The target is the DUF3024 domain-containing protein from Flavilitoribacter nigricans.

Target sequence: MLEKVAQIFKLQHRNQHLYVMEEKQALAKARYYAMEYVEENRPPLHLRDKVDLGFSLDNRELRIFEIRPVYNDPEIKIESDVARAKYIKSRDIWKVYWKRANGNWEPYRPGGDSEVDDITEFFSLLDEDKYGAFWG

Starting binder sequence: MDRAEAAEYVRTRPIRKRIFRRYFGFEPSDDDIAGAWAGDDAAFERLLAEAKRRNPERFDPKLALGEELEEAY

Predicted starting complex, target first:
Amino acid sequence: MLEKVAQIFKLQHRNQHLYVMEEKQALAKARYYAMEYVEENRPPLHLRDKVDLGFSLDNRELRIFEIRPVYNDPEIKIESDVARAKYIKSRDIWKVYWKRANGNWEPYRPGGDSEVDDITEFFSLLDEDKYGAFWG
Amino acid sequence: MDRAEAAEYVRTRPIRKRIFRRYFGFEPSDDDIAGAWAGDDAAFERLLAEAKRRNPERFDPKLALGEELEEAY
Repeated sequence: MLEKVAQIFKLQHRNQHLYVMEEKQALAKARYYAMEYVEENRPPLHLRDKVDLGFSLDNRELRIFEIRPVYNDPEIKIESDVARAKYIKSRDIWKVYWKRANGNWEPYRPGGDSEVDDITEFFSLLDEDKYGAFWG
Repeated sequence: MDRAEAAEYVRTRPIRKRIFRRYFGFEPSDDDIAGAWAGDDAAFERLLAEAKRRNPERFDPKLALGEELEEAY
């Protein structure tokens, strides 16, 4: 009895450690590829005060957005959301969302589910955009 | 960058055109996109004028907030 309980505790601690390592790796990869995606695709410097591209990665959630001025005040910028990916720690996967015109986030299900195993697949979906869900 | 470089840059990554498409509400010609990327203000202004012609509400101060306000509300 006690030996099996101790063995279960050891396995549970290994699983928690693996989840922490997987999450750290997944988030670091997401930040790296989001930085590369934005830098590679953002408008040149002379246009960035009119339209730019950005990302944020907070609370295991990656957002890709356009940056543009509020119409009546060029000093104030707003984020116009394009896409979102939420990391699911227990499964080491990302859930992908698109934003409808009404402002609601919807799961992006091009093949029946909204999951990708690797964040690079998320960026491939954004590039493909076969239904116009992200870029119109 | 010069116009030839801008055209190649835009052609190699479709998203670079799509950022403008999303901003303007229509897909610009490759020549106009390349001009805007290269710093040709007239090319950018032609795109903006065409966008306003197609959908005045997109850029009307009284109505343009609806798109962004829907996201906020």

All structures and binding changes described here are a computer model's predictions, not experimental observations.

## Design 1

What happens on changing the binder's arginine 16 to tryptophan (helix 2), alanine 36 to glycine (helix 3) and glutamate 68 to aspartate (helix 5)? The starting binder, the current lead, has no reliable placement on the target, so their contacts are unknown.

Prediction: Computed binding goes down, and the changes are dropped. This binder cannot be placed reliably either, so contacts offer no explanation.

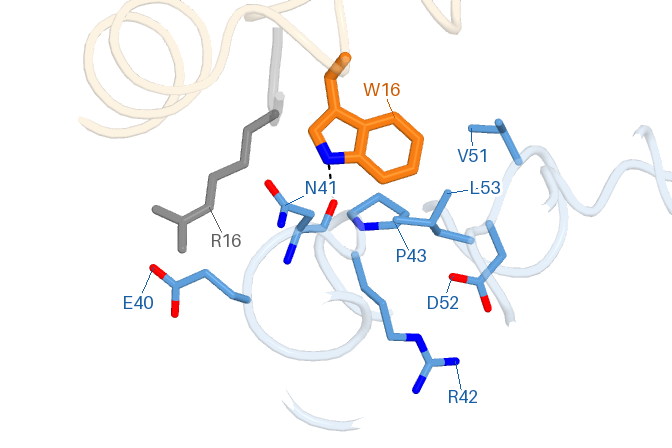
Arginine 16 to tryptophan with the target's Glu40, Asn41 and Pro43; old side chains are gray, new ones orange and target residues blue. The close-ups each come from a single predicted structure, whose polar contacts are dashed; the text counts only contacts that most of the models share.

## Design 2

How does the binder fare with isoleucine 15 to valine and isoleucine 19 to glycine, two helix 2 positions without known contacts?

Prediction: The pair is predicted to be deleterious and is discarded. No clear interface emerges, though glycine may weaken the helix.

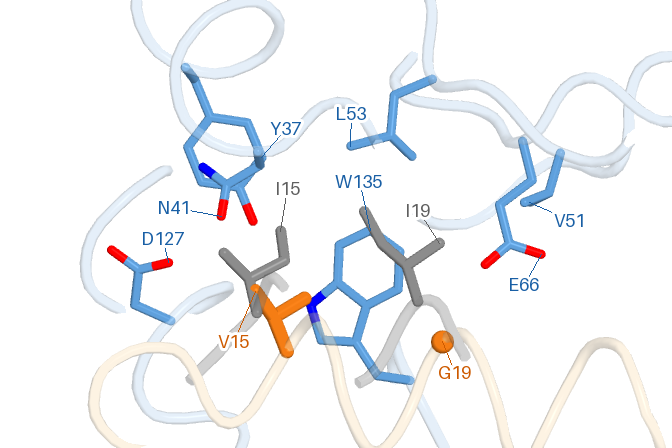
Isoleucine 15 to valine and isoleucine 19 to glycine, with the target's Tyr37, Leu53 and Trp135.

## Design 3

What follows from arginine 16 to glutamate, phenylalanine 44 to leucine (helix 4), and glutamate 68 to valine and glutamate 71 to arginine (both helix 5)? None has established target partners.

Prediction: Computed binding falls, so the starting binder stays. Placement remains uncertain, leaving the cause unknown.

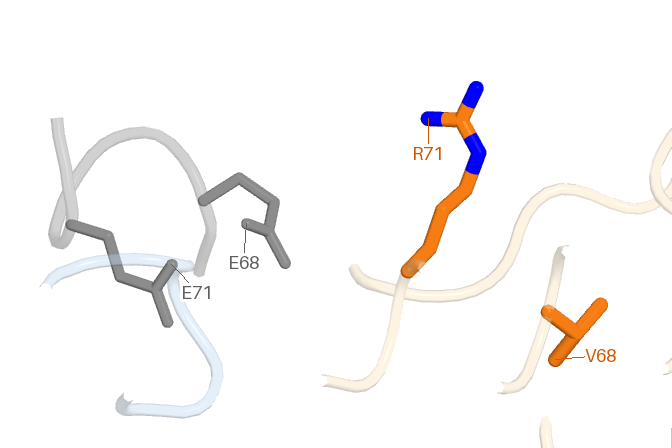
Glutamate 68 to valine and glutamate 71 to arginine, with no target residue close enough to draw.

## Design 4

What about arginine 13 to leucine (a loop), arginine 21 to threonine (helix 2), alanine 38 to glutamine (helix 3) and glutamate 71 to tyrosine, all without known contacts?

Prediction: These changes are predicted to be deleterious and are set aside. Again there is no dependable interface to interpret.

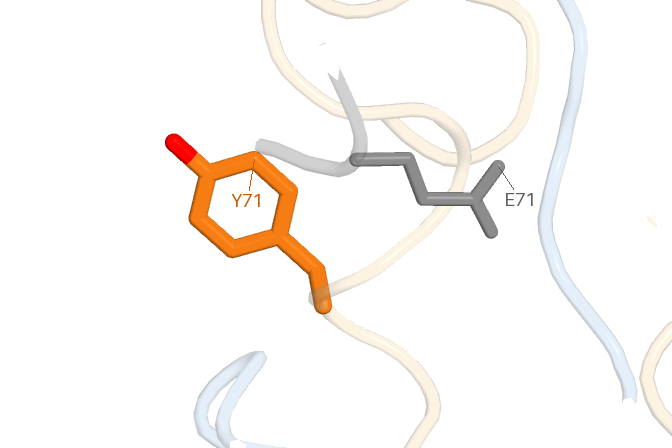
Glutamate 71 to tyrosine, with no target residue close enough to draw.

## Design 5

What comes of arginine 18 to tyrosine and isoleucine 19 to phenylalanine, helix 2 neighbors with no established partners?

Prediction: Computed binding goes up, and this becomes the current lead, now with a well-defined placement. Tyr18 hydrogen bonds to the target's Glu66 and lies against both Glu66 and Trp135. Phe19 nestles among the target's Pro43, Val51, Asp52 and Leu53. The rings probably anchor helix 2 by covering nonpolar surface, though their separate contributions are unknown.

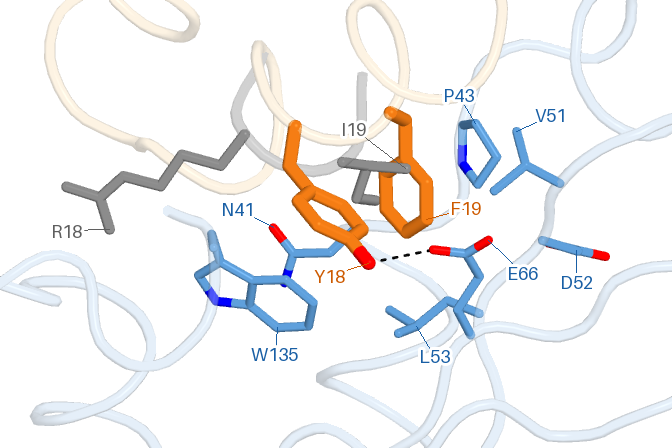
Arginine 18 to tyrosine and isoleucine 19 to phenylalanine, with the target's Pro43, Val51, Glu66 and Trp135.

## Design 6

What is the effect of phenylalanine 20 to tyrosine (helix 2) and phenylalanine 44 to tyrosine? Phe20 rests on the target's Pro44 and Leu47, and Phe44 on its His46 and Leu47.

Prediction: Computed binding goes down, and the current lead stands. Tyr20 hydrogen bonds to the target's His46 but leaves Pro44, while Tyr44 trades the target's Leu47 for Pro44. The binder's Tyr23 and Phe24 gain contacts, but its Arg13 loses a salt bridge, and Ile15 and Phe19 lose some packing. Accommodating the hydroxyls may cost more than the new bonds return.

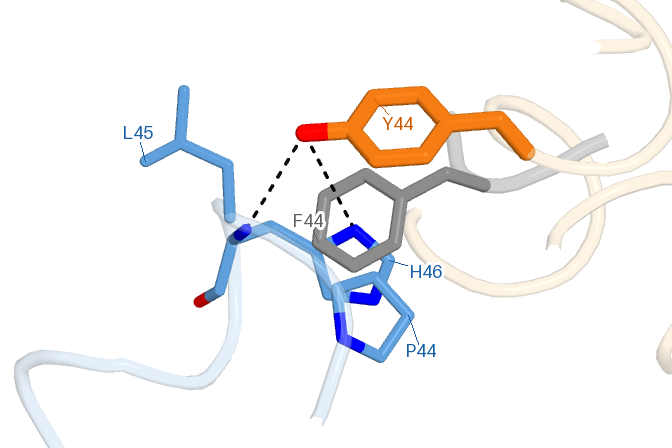
Phenylalanine 44 to tyrosine, with the target's Pro44, Leu45 and His46.

## Design 7

How do arginine 16 to alanine and phenylalanine 19 to isoleucine play out? Arg16 hydrogen bonds to the target's Asn41 and Glu40 backbone, while Phe19 touches its Pro43, Val51, Asp52 and Leu53.

Prediction: The pair is predicted to be deleterious and is not kept. Ala16 makes no lasting contact, Ile19 retains only the target's Pro43 and Val51, and the binder shifts, exchanging other contacts. The smaller side chains probably fill this surface less well.

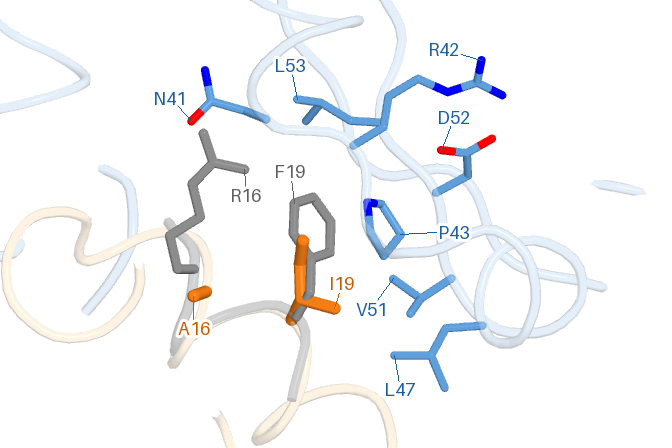
Arginine 16 to alanine and phenylalanine 19 to isoleucine, with the target's Asn41, Pro43 and Val51.

## Design 8

What results from proline 14 to aspartate, tyrosine 18 to histidine and phenylalanine 19 to glycine, all in helix 2? Pro14 touches the target's Asp129, Tyr18 its Glu66 and Trp135, and Phe19 its patch around Val51.

Prediction: Computed binding drops sharply, and the changes are rejected. The binder no longer has a clear placement. Glycine removes a ring's packing, histidine may not reach as tyrosine does, and aspartate could repel the target's Asp129.

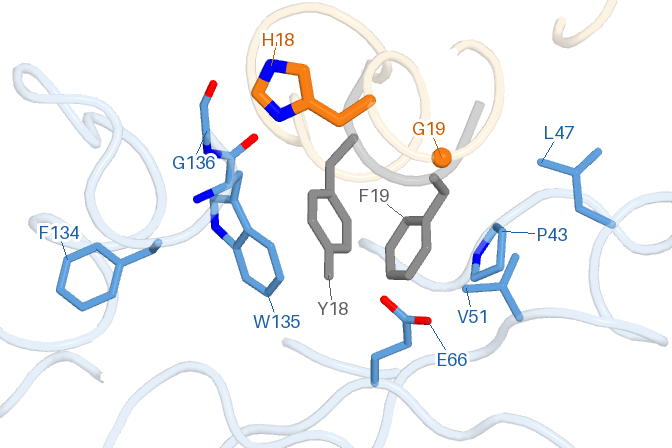
Tyrosine 18 to histidine and phenylalanine 19 to glycine, with the target's Val51, Glu66 and Trp135.

## Design 9

What happens with arginine 16 to phenylalanine, tryptophan 37 to tyrosine (helix 3), phenylalanine 44 to asparagine and leucine 63 to aspartate (helix 5)? Arg16 bonds to the target's Glu40 and Asn41, Trp37 covers its Pro43 and Pro44, and Phe44 meets its His46 and Leu47. Leu63 has no regular partner.

Prediction: Computed binding rises substantially, making this the current lead. Phe16 lies against the target's Asn41, the binder's Tyr37 keeps both proline contacts, and Asn44 hydrogen bonds to the target's His46. Asp63 makes no steady contact, and the binder's Tyr23 leaves the target's Val51. A small polar group may suit the histidine better than a ring, but no single change can be credited.

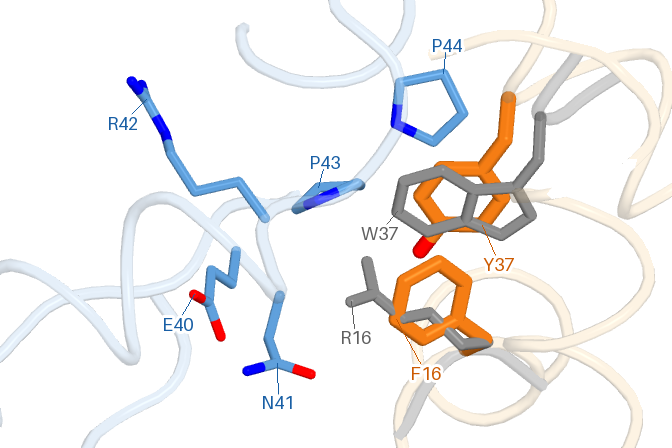
Tryptophan 37 to tyrosine and arginine 16 to phenylalanine, with the target's Asn41, Pro43 and Pro44.

## Design 10

How does the binder respond to arginine 13 to asparagine and tyrosine 18 to methionine? Arg13 forms a salt bridge with the target's Glu40, and Tyr18 engages its Glu66 and Trp135.

Prediction: The pair is predicted to be strongly deleterious and is dropped. Placement becomes uncertain, plausibly because asparagine lacks the charge and methionine lacks both ring and hydroxyl.

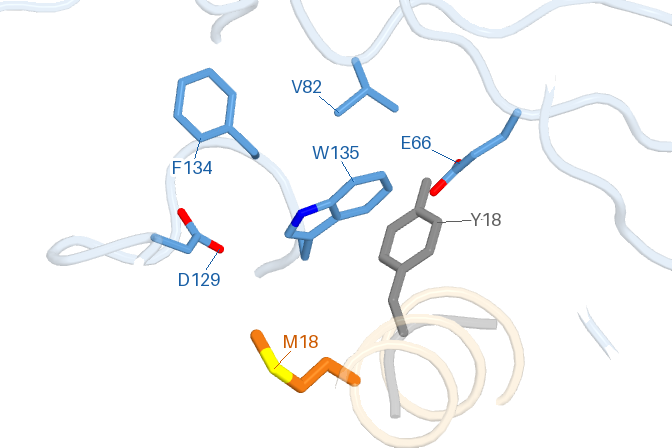
Tyrosine 18 to methionine, with the target's Glu66, Phe134 and Trp135.

## Design 11

What about arginine 13 to isoleucine and arginine 21 to lysine? Arg13 pairs with the target's Glu40, and Arg21 hydrogen bonds to its Trp135 backbone.

Prediction: Computed binding goes far down, so both arginines stay. No dependable interface remains. Isoleucine cannot form a salt bridge, and lysine, although positive, may not reproduce arginine's reach and bonding geometry.

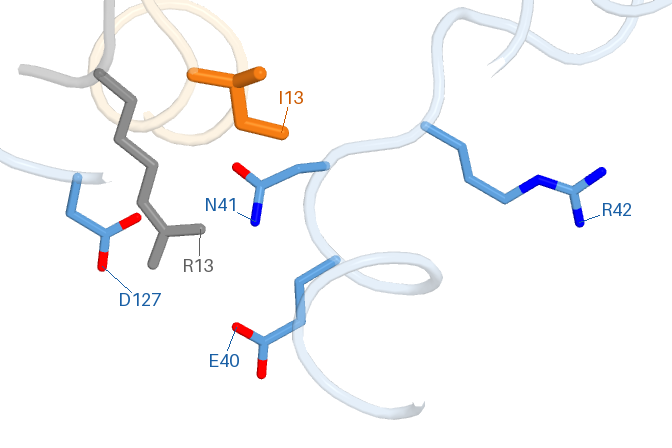
Arginine 13 to isoleucine, with the target's Glu40, Asn41 and Asp127.

## Design 12

What follows from tyrosine 18 to glutamine, phenylalanine 19 to leucine, alanine 36 to glutamate and asparagine 44 to glutamate? Tyr18 meets the target's Glu66 and Trp135, and Phe19 its Val51 patch. Ala36 grazes the target's Pro44 and His46, and Asn44 bonds to that histidine.

Prediction: The set is predicted to be highly deleterious and is discarded. The binder cannot be positioned with confidence. Losing both rings is a plausible cause, although the glutamates may contribute.

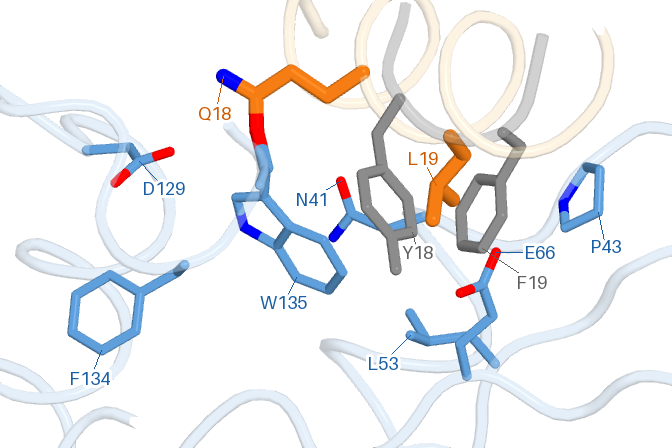
Tyrosine 18 to glutamine and phenylalanine 19 to leucine, with the target's Pro43, Glu66 and Trp135.

## Design 13

What comes of isoleucine 15 to leucine, phenylalanine 20 to leucine and arginine 22 to glutamine, all in helix 2? Ile15 sits among the target's Tyr37, Asn41, Leu53 and Trp135, and Phe20 on its Pro44 and Leu47. Arg22 forms a salt bridge with the target's Glu66, close to its like-charged Arg68.

Prediction: Computed binding falls steeply, and the current lead is retained. The placement is lost. Both leucines are hydrophobic, so shape may matter here, as may the missing salt bridge.

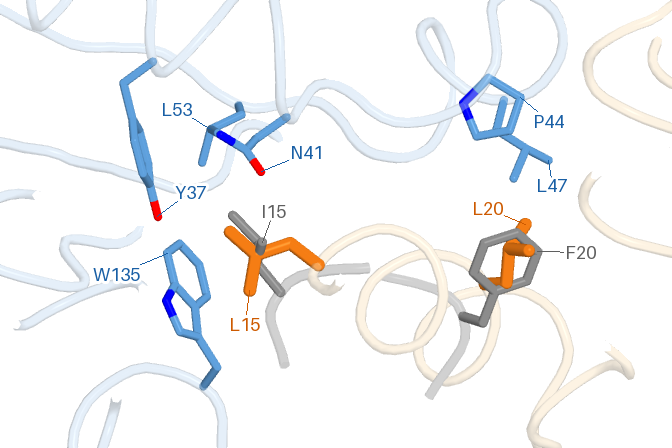
Isoleucine 15 to leucine and phenylalanine 20 to leucine, with the target's Tyr37, Pro44, Leu47 and Trp135.

## Design 14

How do arginine 13 to asparagine, isoleucine 15 to alanine and tyrosine 18 to methionine fare together? Arg13 pairs with the target's Glu40, Ile15 occupies the space by its Leu53 and Trp135, and Tyr18 touches its Glu66 and Trp135.

Prediction: A large predicted drop in binding rules this set out, and placement is unreliable. Design 10 already shows such a drop without Ala15, so the alanine's own effect is unclear.

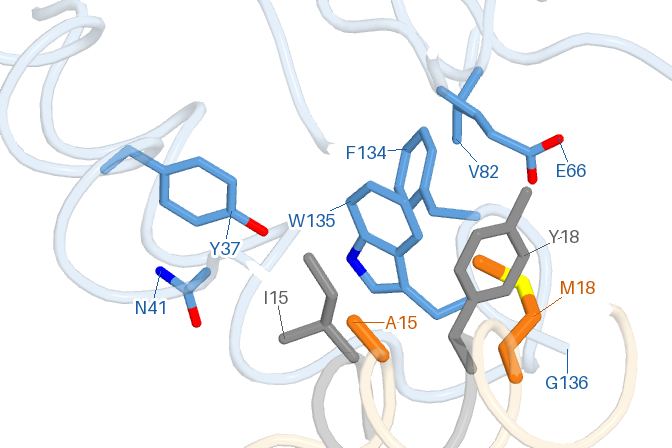
Isoleucine 15 to alanine and tyrosine 18 to methionine, with the target's Tyr37, Glu66 and Trp135.

## Design 15

What is the effect of arginine 21 to histidine, arginine 22 to asparagine, alanine 36 to tyrosine and tyrosine 37 to isoleucine? The arginines engage the target's Trp135 backbone and Glu66, respectively. Ala36 brushes the target's Pro44 and His46, while the binder's Tyr37 covers its Pro43 and Pro44.

Prediction: Computed binding goes down markedly, and none is kept. No clear interface survives. The shorter replacements probably miss the arginines' partners, and moving the ring to position 36 may crowd the target.

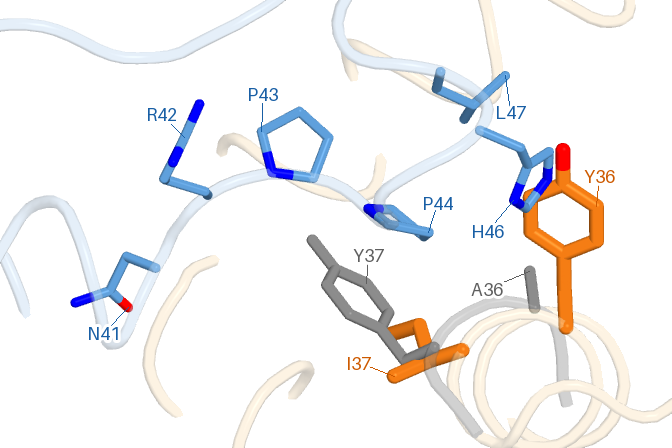
Alanine 36 to tyrosine and tyrosine 37 to isoleucine, with the target's Pro43, Pro44 and His46.

## Design 16

What results from tyrosine 18 to phenylalanine, phenylalanine 19 to arginine, phenylalanine 20 to methionine and alanine 36 to glycine? Tyr18 bonds to the target's Glu66, Phe19 covers its Val51 patch, Phe20 meets its Pro44 and Leu47, and Ala36 skims its Pro44 and His46.

Prediction: These changes are predicted to be severely deleterious and are dropped. Placement is again doubtful. Phe18 lacks the bonding hydroxyl, and Arg19 would bring charge to a largely nonpolar patch; either could contribute.

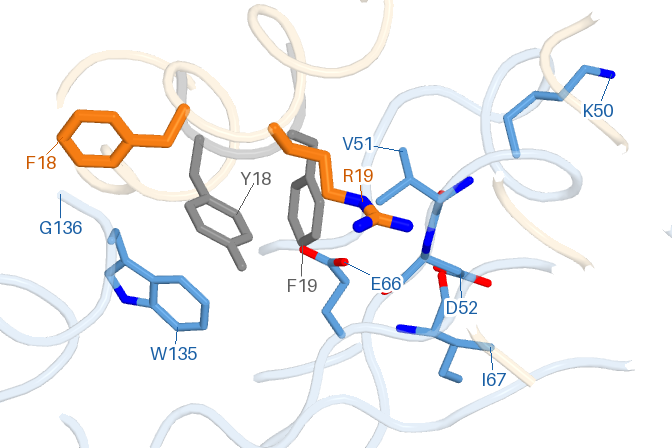
Tyrosine 18 to phenylalanine and phenylalanine 19 to arginine, with the target's Val51, Glu66 and Trp135.

## Design 17

What happens with the binder's aspartate 2 to threonine (a loop), tyrosine 9 to lysine (helix 1) and leucine 47 to isoleucine (helix 4)? None consistently touches the target.

Prediction: The set is predicted to be beneficial and becomes the current lead. The new residues make no steady target contacts either, so contacts do not explain the gain. Effects on the binder's fold or overall charge are possible.

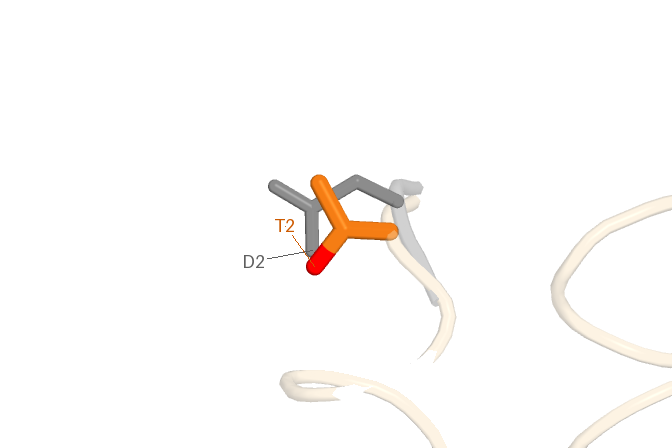
Aspartate 2 to threonine, with no target residue close enough to draw.

## What the predictions favor

Design 17 is the best overall, carrying forward the changes from designs 5 and 9. Its computed binding is far above the starting binder's, and its modelled interface is well defined.

Final binder sequence: MTRAEAAEKVRTRPIFKYFFRRYFGFEPSDDDIAGAYAGDDAANERILAEAKRRNPERFDPKDALGEELEEAY

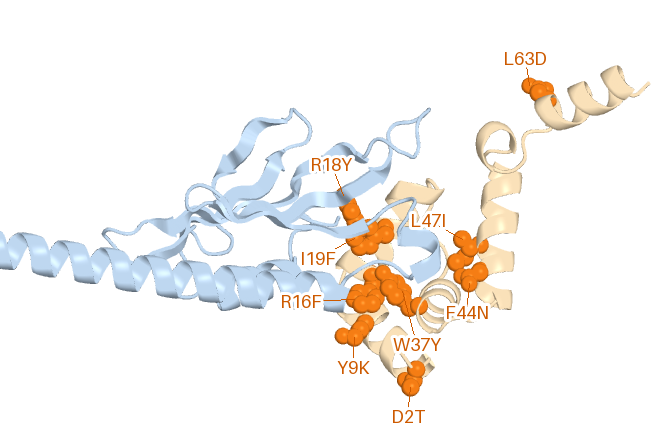
The final complex, with the target pale blue, the binder pale orange and side chains that differ from the start as orange spheres.

Because changes always come in groups, single-position preferences are inferences. The predictions favor an interface built on the binder's helix 2. Tyr18 offers a ring to the target's Trp135 and a hydroxyl to its Glu66. Branched Ile15 and aromatic Phe19 cover the largely nonpolar surface around the target's Leu53. Phe16 meets the target's Asn41, while Phe20, Tyr23 and Phe24 gather around its Leu47.

Long, positive side chains appear to suit the edges: the binder's Arg21 bonds to the target's Trp135 backbone, and Arg22 pairs with its Glu66. Arg13 now rests against the target's Asp127 instead of bridging to Glu40. Beyond helix 2, the predictions favor an aromatic ring at binder position 37 over the target's Pro43 and Pro44, and a small hydrogen-bonding residue at position 44 facing its His46.

They disfavor combinations that replace Tyr18, Phe19 or Phe20, reshape Ile15 or remove arginines 13, 21 or 22, even when the substitutions look conservative.